Biochemist: The target is a Bacillales myo-inositol-1(or 4)-monophosphatase: MTSIDVDFCKKLLKAVGTGLNEKCKREERSSSVTDLFNQFELSNDWATNQIKVAMAEKYPNIHWSDSEFETQNQQKVEFQGEYWICDAIDGAVQFLQGIYSYTISLCLVRDGQPALSFVYDPSHDELFHAVAGEGAFLNGKRISVATKEKLEEAIVSTTPPSFPTKEIESTNLTLKGFGQIIPRAFAVRMLGSVSLQLAYTACGRLDGYYEFGDEFYNWIAGALLVQEAGGVVSDREGNSFRWGASGIIASNPVLHQKMKEELHAIYF

The starting design is an 83-residue minibinder: MTAALRELRELLDPENAAARRVIRQIQAATEGDPELEDSFSADNIKKLRAWRAANPDATADDSAEFVRQHLKTFVKFFRKMMR

Here is the predicted structure of the unmutated complex.
């Protein structure tokens, strides 16, 4: 198994994140879908290439997943041994609109299991990382999930599907989930970046996170953060969080059980 | 298949296996939206021609990979930006 230099990864993500912050401060809004795409492509591909090239030079024996938008490939282990999963801009809507709520996520998968993860918030210079079995950290300081046990005291977050008119089932579940959670939680929030919301759950700024769909590559880095911070992560039904998961529930153990029970009612 | 996607297919070499795969992937990613298929394909034609001018030794596999990388970013954009 390759020994990973965590400090190297931190410096790389901070350098790329600084570049993304400069790009996020754009002064004009696009007037067409093609212009928005080209603006996003320039930033996303630059950041992805910076990370990919640096990782390939430092760790030539670790594969790089090109499957971040090929959902079928995301439902199973893609490589034997070691590979990187990267989302260079999680929160593309926020990034393009100058809303400072986007992240870089990077996860090492080792023999089918998440071994190391990073979630970097460039706007606030907050680096979350976890090593499997060694805990979770924010800027080098150990973090843990919140300790609230009552759902009516909990701040819960979620993310609706990106393409609601094509993701009908997930959209309907999201709408029904609001019906269960909004009246019973202290607050419900939608902060944009999925990885950021999972990182905030890991450090106790949020009490829980849930999402429907099949976005495993969006969840895997943050899921390790929550687990290493003493949380529980499951699929939408409360079963083991594993390849092929059809959703995510992440919280401390007590709240996880309560969120699972409330959300179970919407599957009818 | 829109006119721009047909033109892109010819530029990529319709006999090449990687090229065929990426054309099918474009069709799948833009299914139900012929205007989107046409505009994305036209954008790729422009970019591919410029890239080939700068990379005269590029193979058919290299060209297919170039387009595939733009498709990945396109899918990320539309899955994250579409409402």
């Amino acid at each position: 198994m390759t020994s990973i230099d965590v400090d190297f990864c931190k410096k790389l993500l901070k350098a790329v994140g600084t570049g993304l912050n400069e790009k996020c401060k754009r002064e004009e809004r696009s007037s067409s879908v093609t212009d928005l795409f080209n603006q996003f492509e320039l930033s996303n591909d630059w950041a992805t290439n910076q990370i990919k090239v640096a990782m390939a030079e430092k760790y030539p024996n670790i594969h790089w997943s090109d499957s971040e938008f090929e959902t079928q490939n995301q439902q199973k282990v893609e490589f034997q041994g070691e590979y990187w999963i990267c989302d260079a801009i999680d929160g593309a809507v926020q990034f393009l609109q100058g809303i400072y709520s986007y992240t870089i996520s990077l996860c090492l998968v080792r023999d089918g299991q998440p071994a190391l993860s990073f979630v970097y918030d460039p706007s606030h210079d907050e680096l979350f990382h976890a090593v499997a079995g060694e805990g979770a950290f924010l800027n080098g300081k150990r973090i843990s999930v919140a300790t609230k046990e009552k759902l009516e005291e909990a701040i819960v977050s979620t993310t609706p599907p990106s393409f609601p008119t094509k993701e009908i089932e997930s959209t309907n579940l999201t709408l029904k989930g609001f019906g269960q959670i909004i009246p019973r939680a202290f607050a419900v929030r939608m902060l944009g970046s999925v990885s950021l919301q999972l990182a905030y759950t890991a450090c106790g700024r949020l009490d829980g996170y849930y999402e429907f769909g099949d976005e495993f590559y969006n969840w895997i880095a943050g899921a390790l953060l929550v687990q290493e911070a003493g949380g529980v992560v499951s699929d939408r039904e409360g079963n083991s969080f594993r390849w092929g998961a059809s959703g995510i529930i992440a919280s401390n153990p007590v709240l996880h059980q309560k969120m699972k029970e409330e959300l179970h009612a919407i599957y009818f | 298949m829109t006119a721009a996607l047909r033109e892109l297919r010819e530029l990529l070499d319709p006999e090449n296996a990687a090229a065929r795969r990426v054309i099918r992937q474009i069709q799948a990613a833009t299914e139900g939206d012929p205007e989107l298929e046409d505009s994305f394909s036209a954008d790729n034609i422009k970019k591919l021609r410029a890239w080939r001018a700068a990379n005269p030794d590029a193979t058919a596999d290299d060209s297919a990979e170039f387009v595939r990388q733009h498709l990945k970013t396109f899918v990320k954009f539309f899955r994250k930006m579409m409402r």

Where do they meet?

Structural biologist: Mostly along the binder's fourth helix, with help from its third. The target offers a helical face bearing F37 and F40, acidic residues including E41, D45 and D87, and loops around I89 and F163. Every structure and binding effect we discuss is computed rather than measured.

Biochemist: The first trial is F78L. The binder's F78, in helix 4, rests against target V33. What's that replacement likely to do to binding?

Structural biologist: It is predicted to enhance it. L78 lies against target F163 instead, and binder D43 and K76 pick up contacts with target T34 and E68. Leucine may let the helix settle differently. This becomes the working design, the one we build on and compare against.

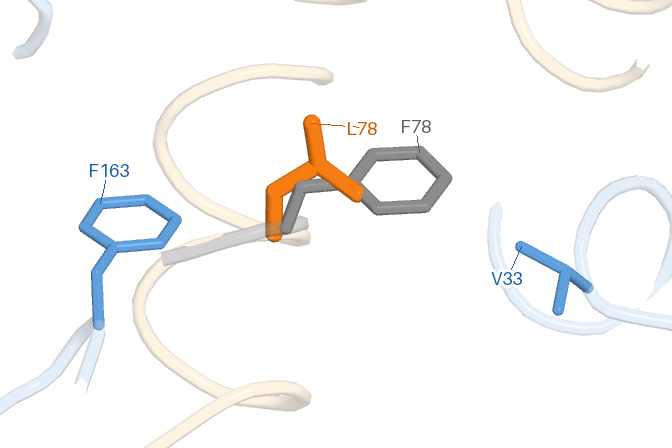
F78L beside target V33 and F163, with the old side chain gray, the new one orange and target residues blue. In every panel, a dashed line is a polar contact in that particular model; the description keeps to bonds found in a majority of the models.

Biochemist: The binder's terminal R83 only grazes the target loop from T159 to F163. How does binding shift, if at all, with R83L?

Structural biologist: Predicted binding hardly shifts. L83 reaches target V33, while binder K76 leaves target E68. The terminus may be too mobile for a hydrophobic contact to count for much. R83 stays.

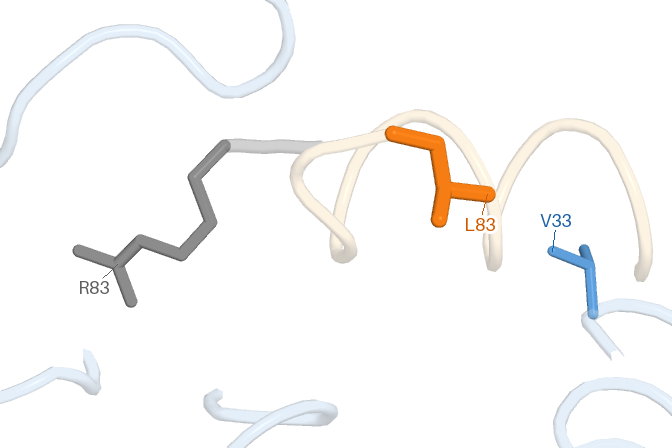
R83L near target V33, with the old binder laid onto the new pose.

Biochemist: Next come H70R and M82H together. Binder H70, in helix 4, leans on target E41 and hydrogen-bonds to it, while M82 in the tail skims target S162, F163 and P164. Does the pair cost us anything?

Structural biologist: No, it brings a large predicted gain, and both are kept. R70 forms a salt bridge with target E41, which binder K47 gives up, and binder K80 gains a hydrogen bond to the backbone of target I89. H82 still only skims its loop. A dependable positive charge plausibly suits E41 better than a mostly neutral histidine, but this trial cannot divide the credit.

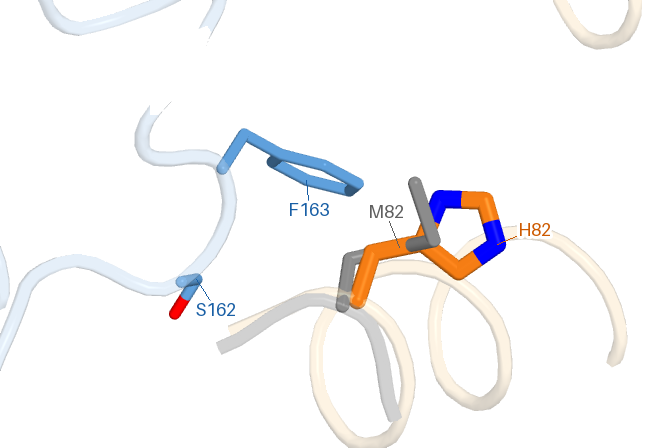
M82H beside target S162 and F163.

Biochemist: Binder T73, in helix 4, sits against target F37, F40 and E41 and hydrogen-bonds to D45. Would you label T73F beneficial, detrimental or neutral?

Structural biologist: Detrimental, by prediction. The ring adds contacts with target N44 and F69 but cannot keep the bond to D45. Binder V75 loses target F69, and binder K76 loses its contact with F40 and its bond to N44. The bulk probably displaces useful neighbours, so T73 stays.

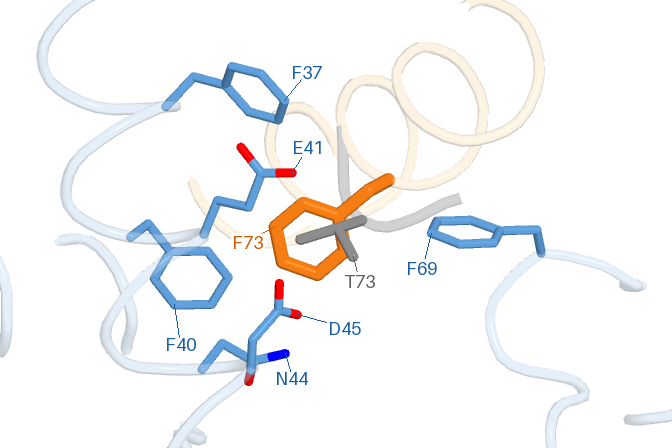
T73F among target F37, F40, E41, N44, D45 and F69.

Biochemist: In helix 3, binder D43 touches target T34 and hydrogen-bonds to N38. What is D43Y likely to do?

Structural biologist: Diminish binding, the prediction says. Tyrosine keeps both interactions and adds packing against target F37 and N38, although binder K76 slips off target N44. Those contacts don't readily explain the decline. The working design keeps D43.

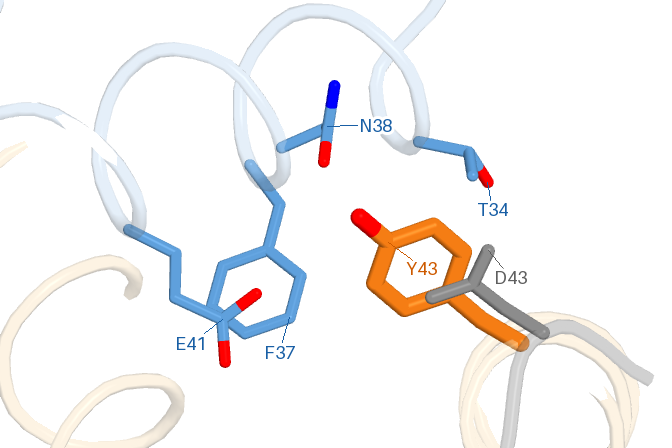
D43Y with target T34, F37, N38 and E41.

Biochemist: Binder F40, also in helix 3, lies against target F37. Which way does binding move with F40H, if it moves?

Structural biologist: Upward in the prediction, so H40 is carried forward. Histidine still lies against F37. Elsewhere, binder R79 gains a backbone hydrogen bond with target S162, and binder F77 loses target L96. A smaller, more polar ring seems sufficient here, though why it does better is unclear.

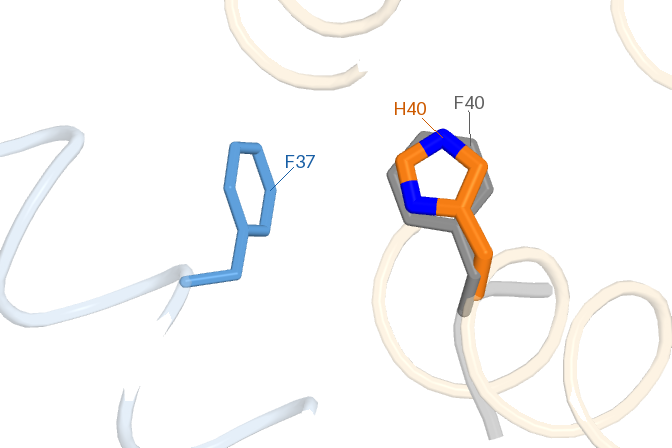
F40H against target F37.

Biochemist: Now R79E with H82V. Binder R79, in helix 4, pairs with target E215, hydrogen-bonds to T71 and S162, and touches F163. Binder H82 now bonds to the backbone of target P161 and S162 and rests on S162 and P164. Is there a cost?

Structural biologist: Yes, a large loss of predicted binding. E79 keeps only the F163 contact, V82 scarcely reaches the loop, and binder K80 loses target F40 and I89. Glutamate may be repelled by E215, but the lost histidine contacts could matter too. Neither is kept.

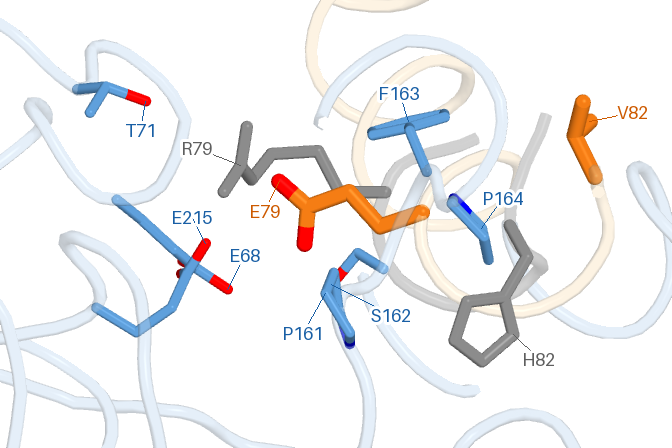
R79E and H82V with target E68, T71, P161, S162, F163, P164 and E215.

Biochemist: Take D43I with R83Y. Binder D43 holds target T34 and N38, while R83 just brushes target S162 and F163. Beneficial, detrimental or neutral?

Structural biologist: Strongly detrimental, as computed. I43 cannot hydrogen-bond through its side chain and hardly meets T34. Y83 settles on target T159 and P160, while binder K80 again loses target F40 and I89. Losing the N38 bond may contribute, but neither replacement is isolated, and both are dropped.

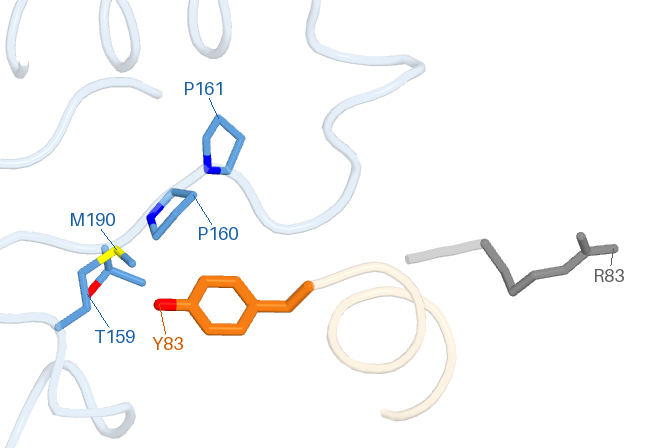
R83Y near target T159, P160, P161 and M190, with the old binder laid onto the new pose.

Biochemist: What should we expect from D43H with L78F? Binder D43 starts with the same partners, and L78 contacts target F163.

Structural biologist: Much weaker predicted binding, so neither is adopted. H43 hydrogen-bonds to target N38 and E41 and lies against F37 and E41, while F78 keeps F163. However, binder K47 loses its bond to N38, and binder T73 leaves F37. Phenylalanine has already fared worse than leucine at 78, so we can't simply blame the histidine.

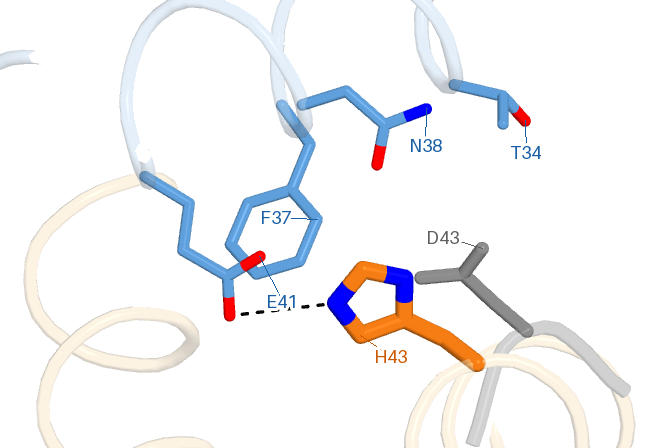
D43H among target T34, F37, N38 and E41.

Biochemist: Binder F77, in helix 4, nestles among target V33, L36, F37 and F40. Does binding shift with F77I?

Structural biologist: The prediction shifts sharply downward, and the binder can no longer be placed reliably, so I can't describe new contacts. Presumably the shorter, branched isoleucine cannot fill that hydrophobic patch as the ring does. F77 stays.

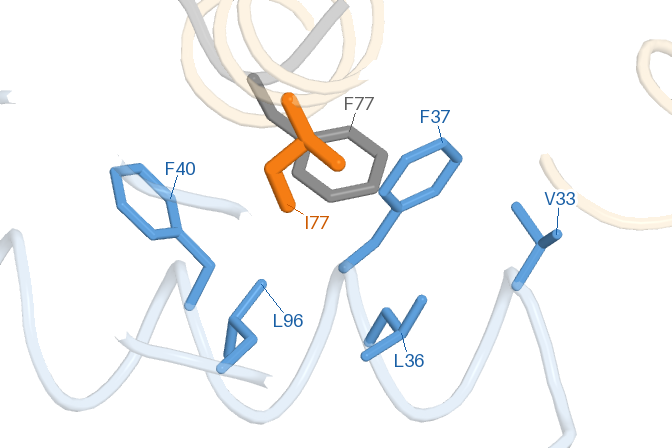
F77I with target V33, L36, F37, F40 and L96.

Biochemist: R83L comes up again, on the current working design, where the arginine lightly touches target S162 and F163. Does it cost anything here?

Structural biologist: No, predicted binding holds about level. L83 again finds target V33, and binder Q25 and L71 meet target F69. The added contacts apparently offer no net advantage, and R83 remains.

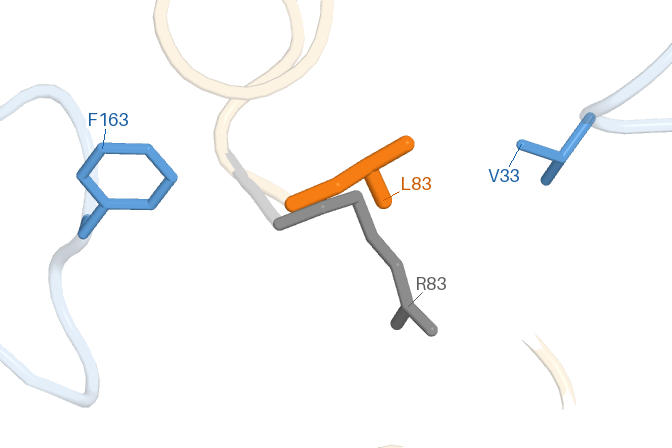
R83L with target V33 and F163.

Biochemist: Binder R70 makes a salt bridge to target E41 and a hydrogen bond to N38. Which label fits R70H alone?

Structural biologist: Detrimental, and the predicted loss is large. H70 touches and hydrogen-bonds to E41, and binder K47 resumes the salt bridge. Binder D43 loses target T34 and N38 and ends up near the like-charged E41. This isolates position 70, suggesting that arginine both complements E41 and helps keep D43 well placed. We keep R70.

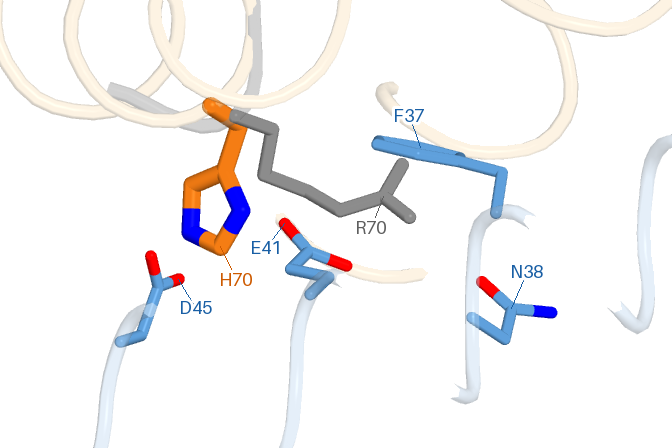
R70H beside target F37, N38, E41 and D45.

Biochemist: Back to binder R79, with its target partners T71, S162, F163 and E215. What's R79H likely to do?

Structural biologist: Little or nothing to predicted binding. H79 hydrogen-bonds to S162 and E215 and lies against S162 and F163. Those interactions may make up for the salt bridge, so a full positive charge seems optional. The working design is unchanged.

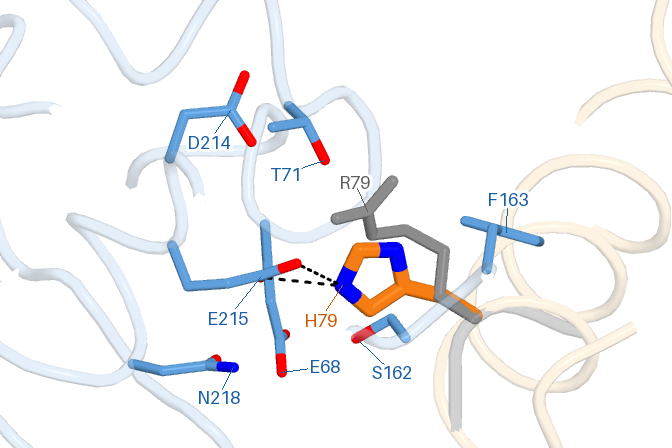
R79H with target E68, T71, S162, F163, D214, E215 and N218.

Biochemist: Binder L78 rests on target F163. How does binding respond to L78W?

Structural biologist: It stays about the same in the prediction. Tryptophan spans target V33 and F163, and binder F77 regains target L96, but binder H82 loses target P161 and P164. Gains and losses may cancel. Since this big ring is tolerated, size alone can't explain phenylalanine's poorer showing. L78 stays.

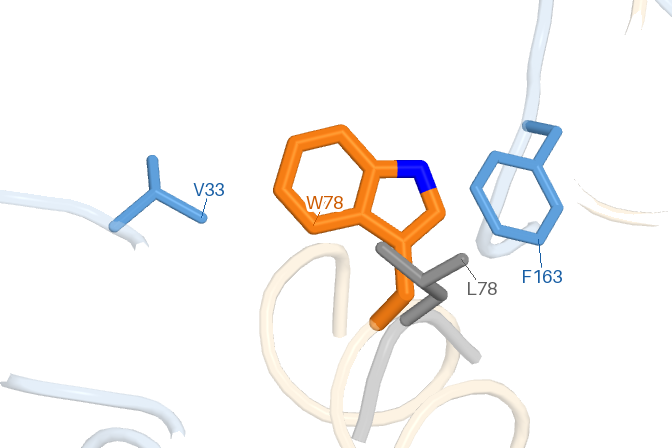
L78W with target V33 and F163.

Biochemist: Consider S39A with K80Q. Binder S39, in helix 3, barely reaches target T34. Binder K80, in helix 4, touches target F40 and A92, pairs with D87 and bonds to the I89 backbone. Do we give up any binding?

Structural biologist: No, predicted binding improves, and both are kept. Q80 hydrogen-bonds to target D87 and the backbone of I89, G91 and A92, while A39 remains peripheral. Binder R83 also gains contact with target T159 and a bond to the P160 backbone. Glutamine's amide both donates and accepts hydrogen bonds, which may suit that loop, and alanine may steady its helix. Their contributions aren't separated.

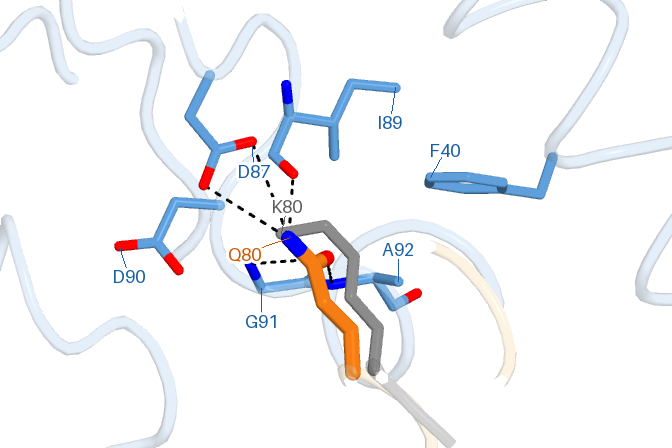
K80Q among target F40, D87, I89, D90, G91 and A92.

Biochemist: Which design comes out best overall?

Structural biologist: The one carrying S39A, F40H, H70R, F78L, K80Q and M82H. It is predicted to bind far better than the start, with a confidently modelled interface. Its sequence is: MTAALRELRELLDPENAAARRVIRQIQAATEGDPELEDAHSADNIKKLRAWRAANPDATADDSAEFVRQRLKTFVKFLRQMHR

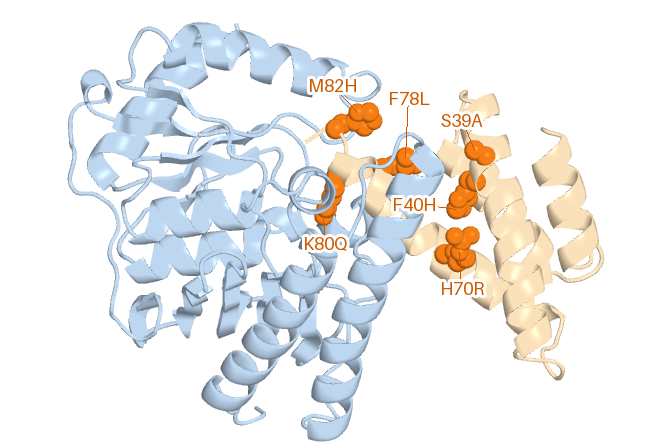
The final complex, with the target pale blue, the binder pale orange and side chains that differ from the start as orange spheres.

Biochemist: So what does this target want from a binder?

Structural biologist: The predictions favor a helix with aromatic F77 in the target's hydrophobic patch, positive R70 facing target E41, and small, polar T73 bonding to target D45. They favor leucine or tryptophan at binder position 78, arginine or histidine at 79, and, on the neighbouring helix, histidine at 40 and aspartate at 43. Binder Q80, A39 and H82 have support only from paired replacements. Binder R68 and K72 pair with target D66, and binder K76 with target D87, though none is varied here. Position 83 accepts arginine or leucine.

The predictions disfavor isoleucine at 77, histidine at 70, phenylalanine at 73 or 78, and tyrosine at 43. An acid at 79 is suspect too, though it appears only in a pair. Extra contact at one position is no guarantee of a predicted gain, so check what each replacement does to its neighbours.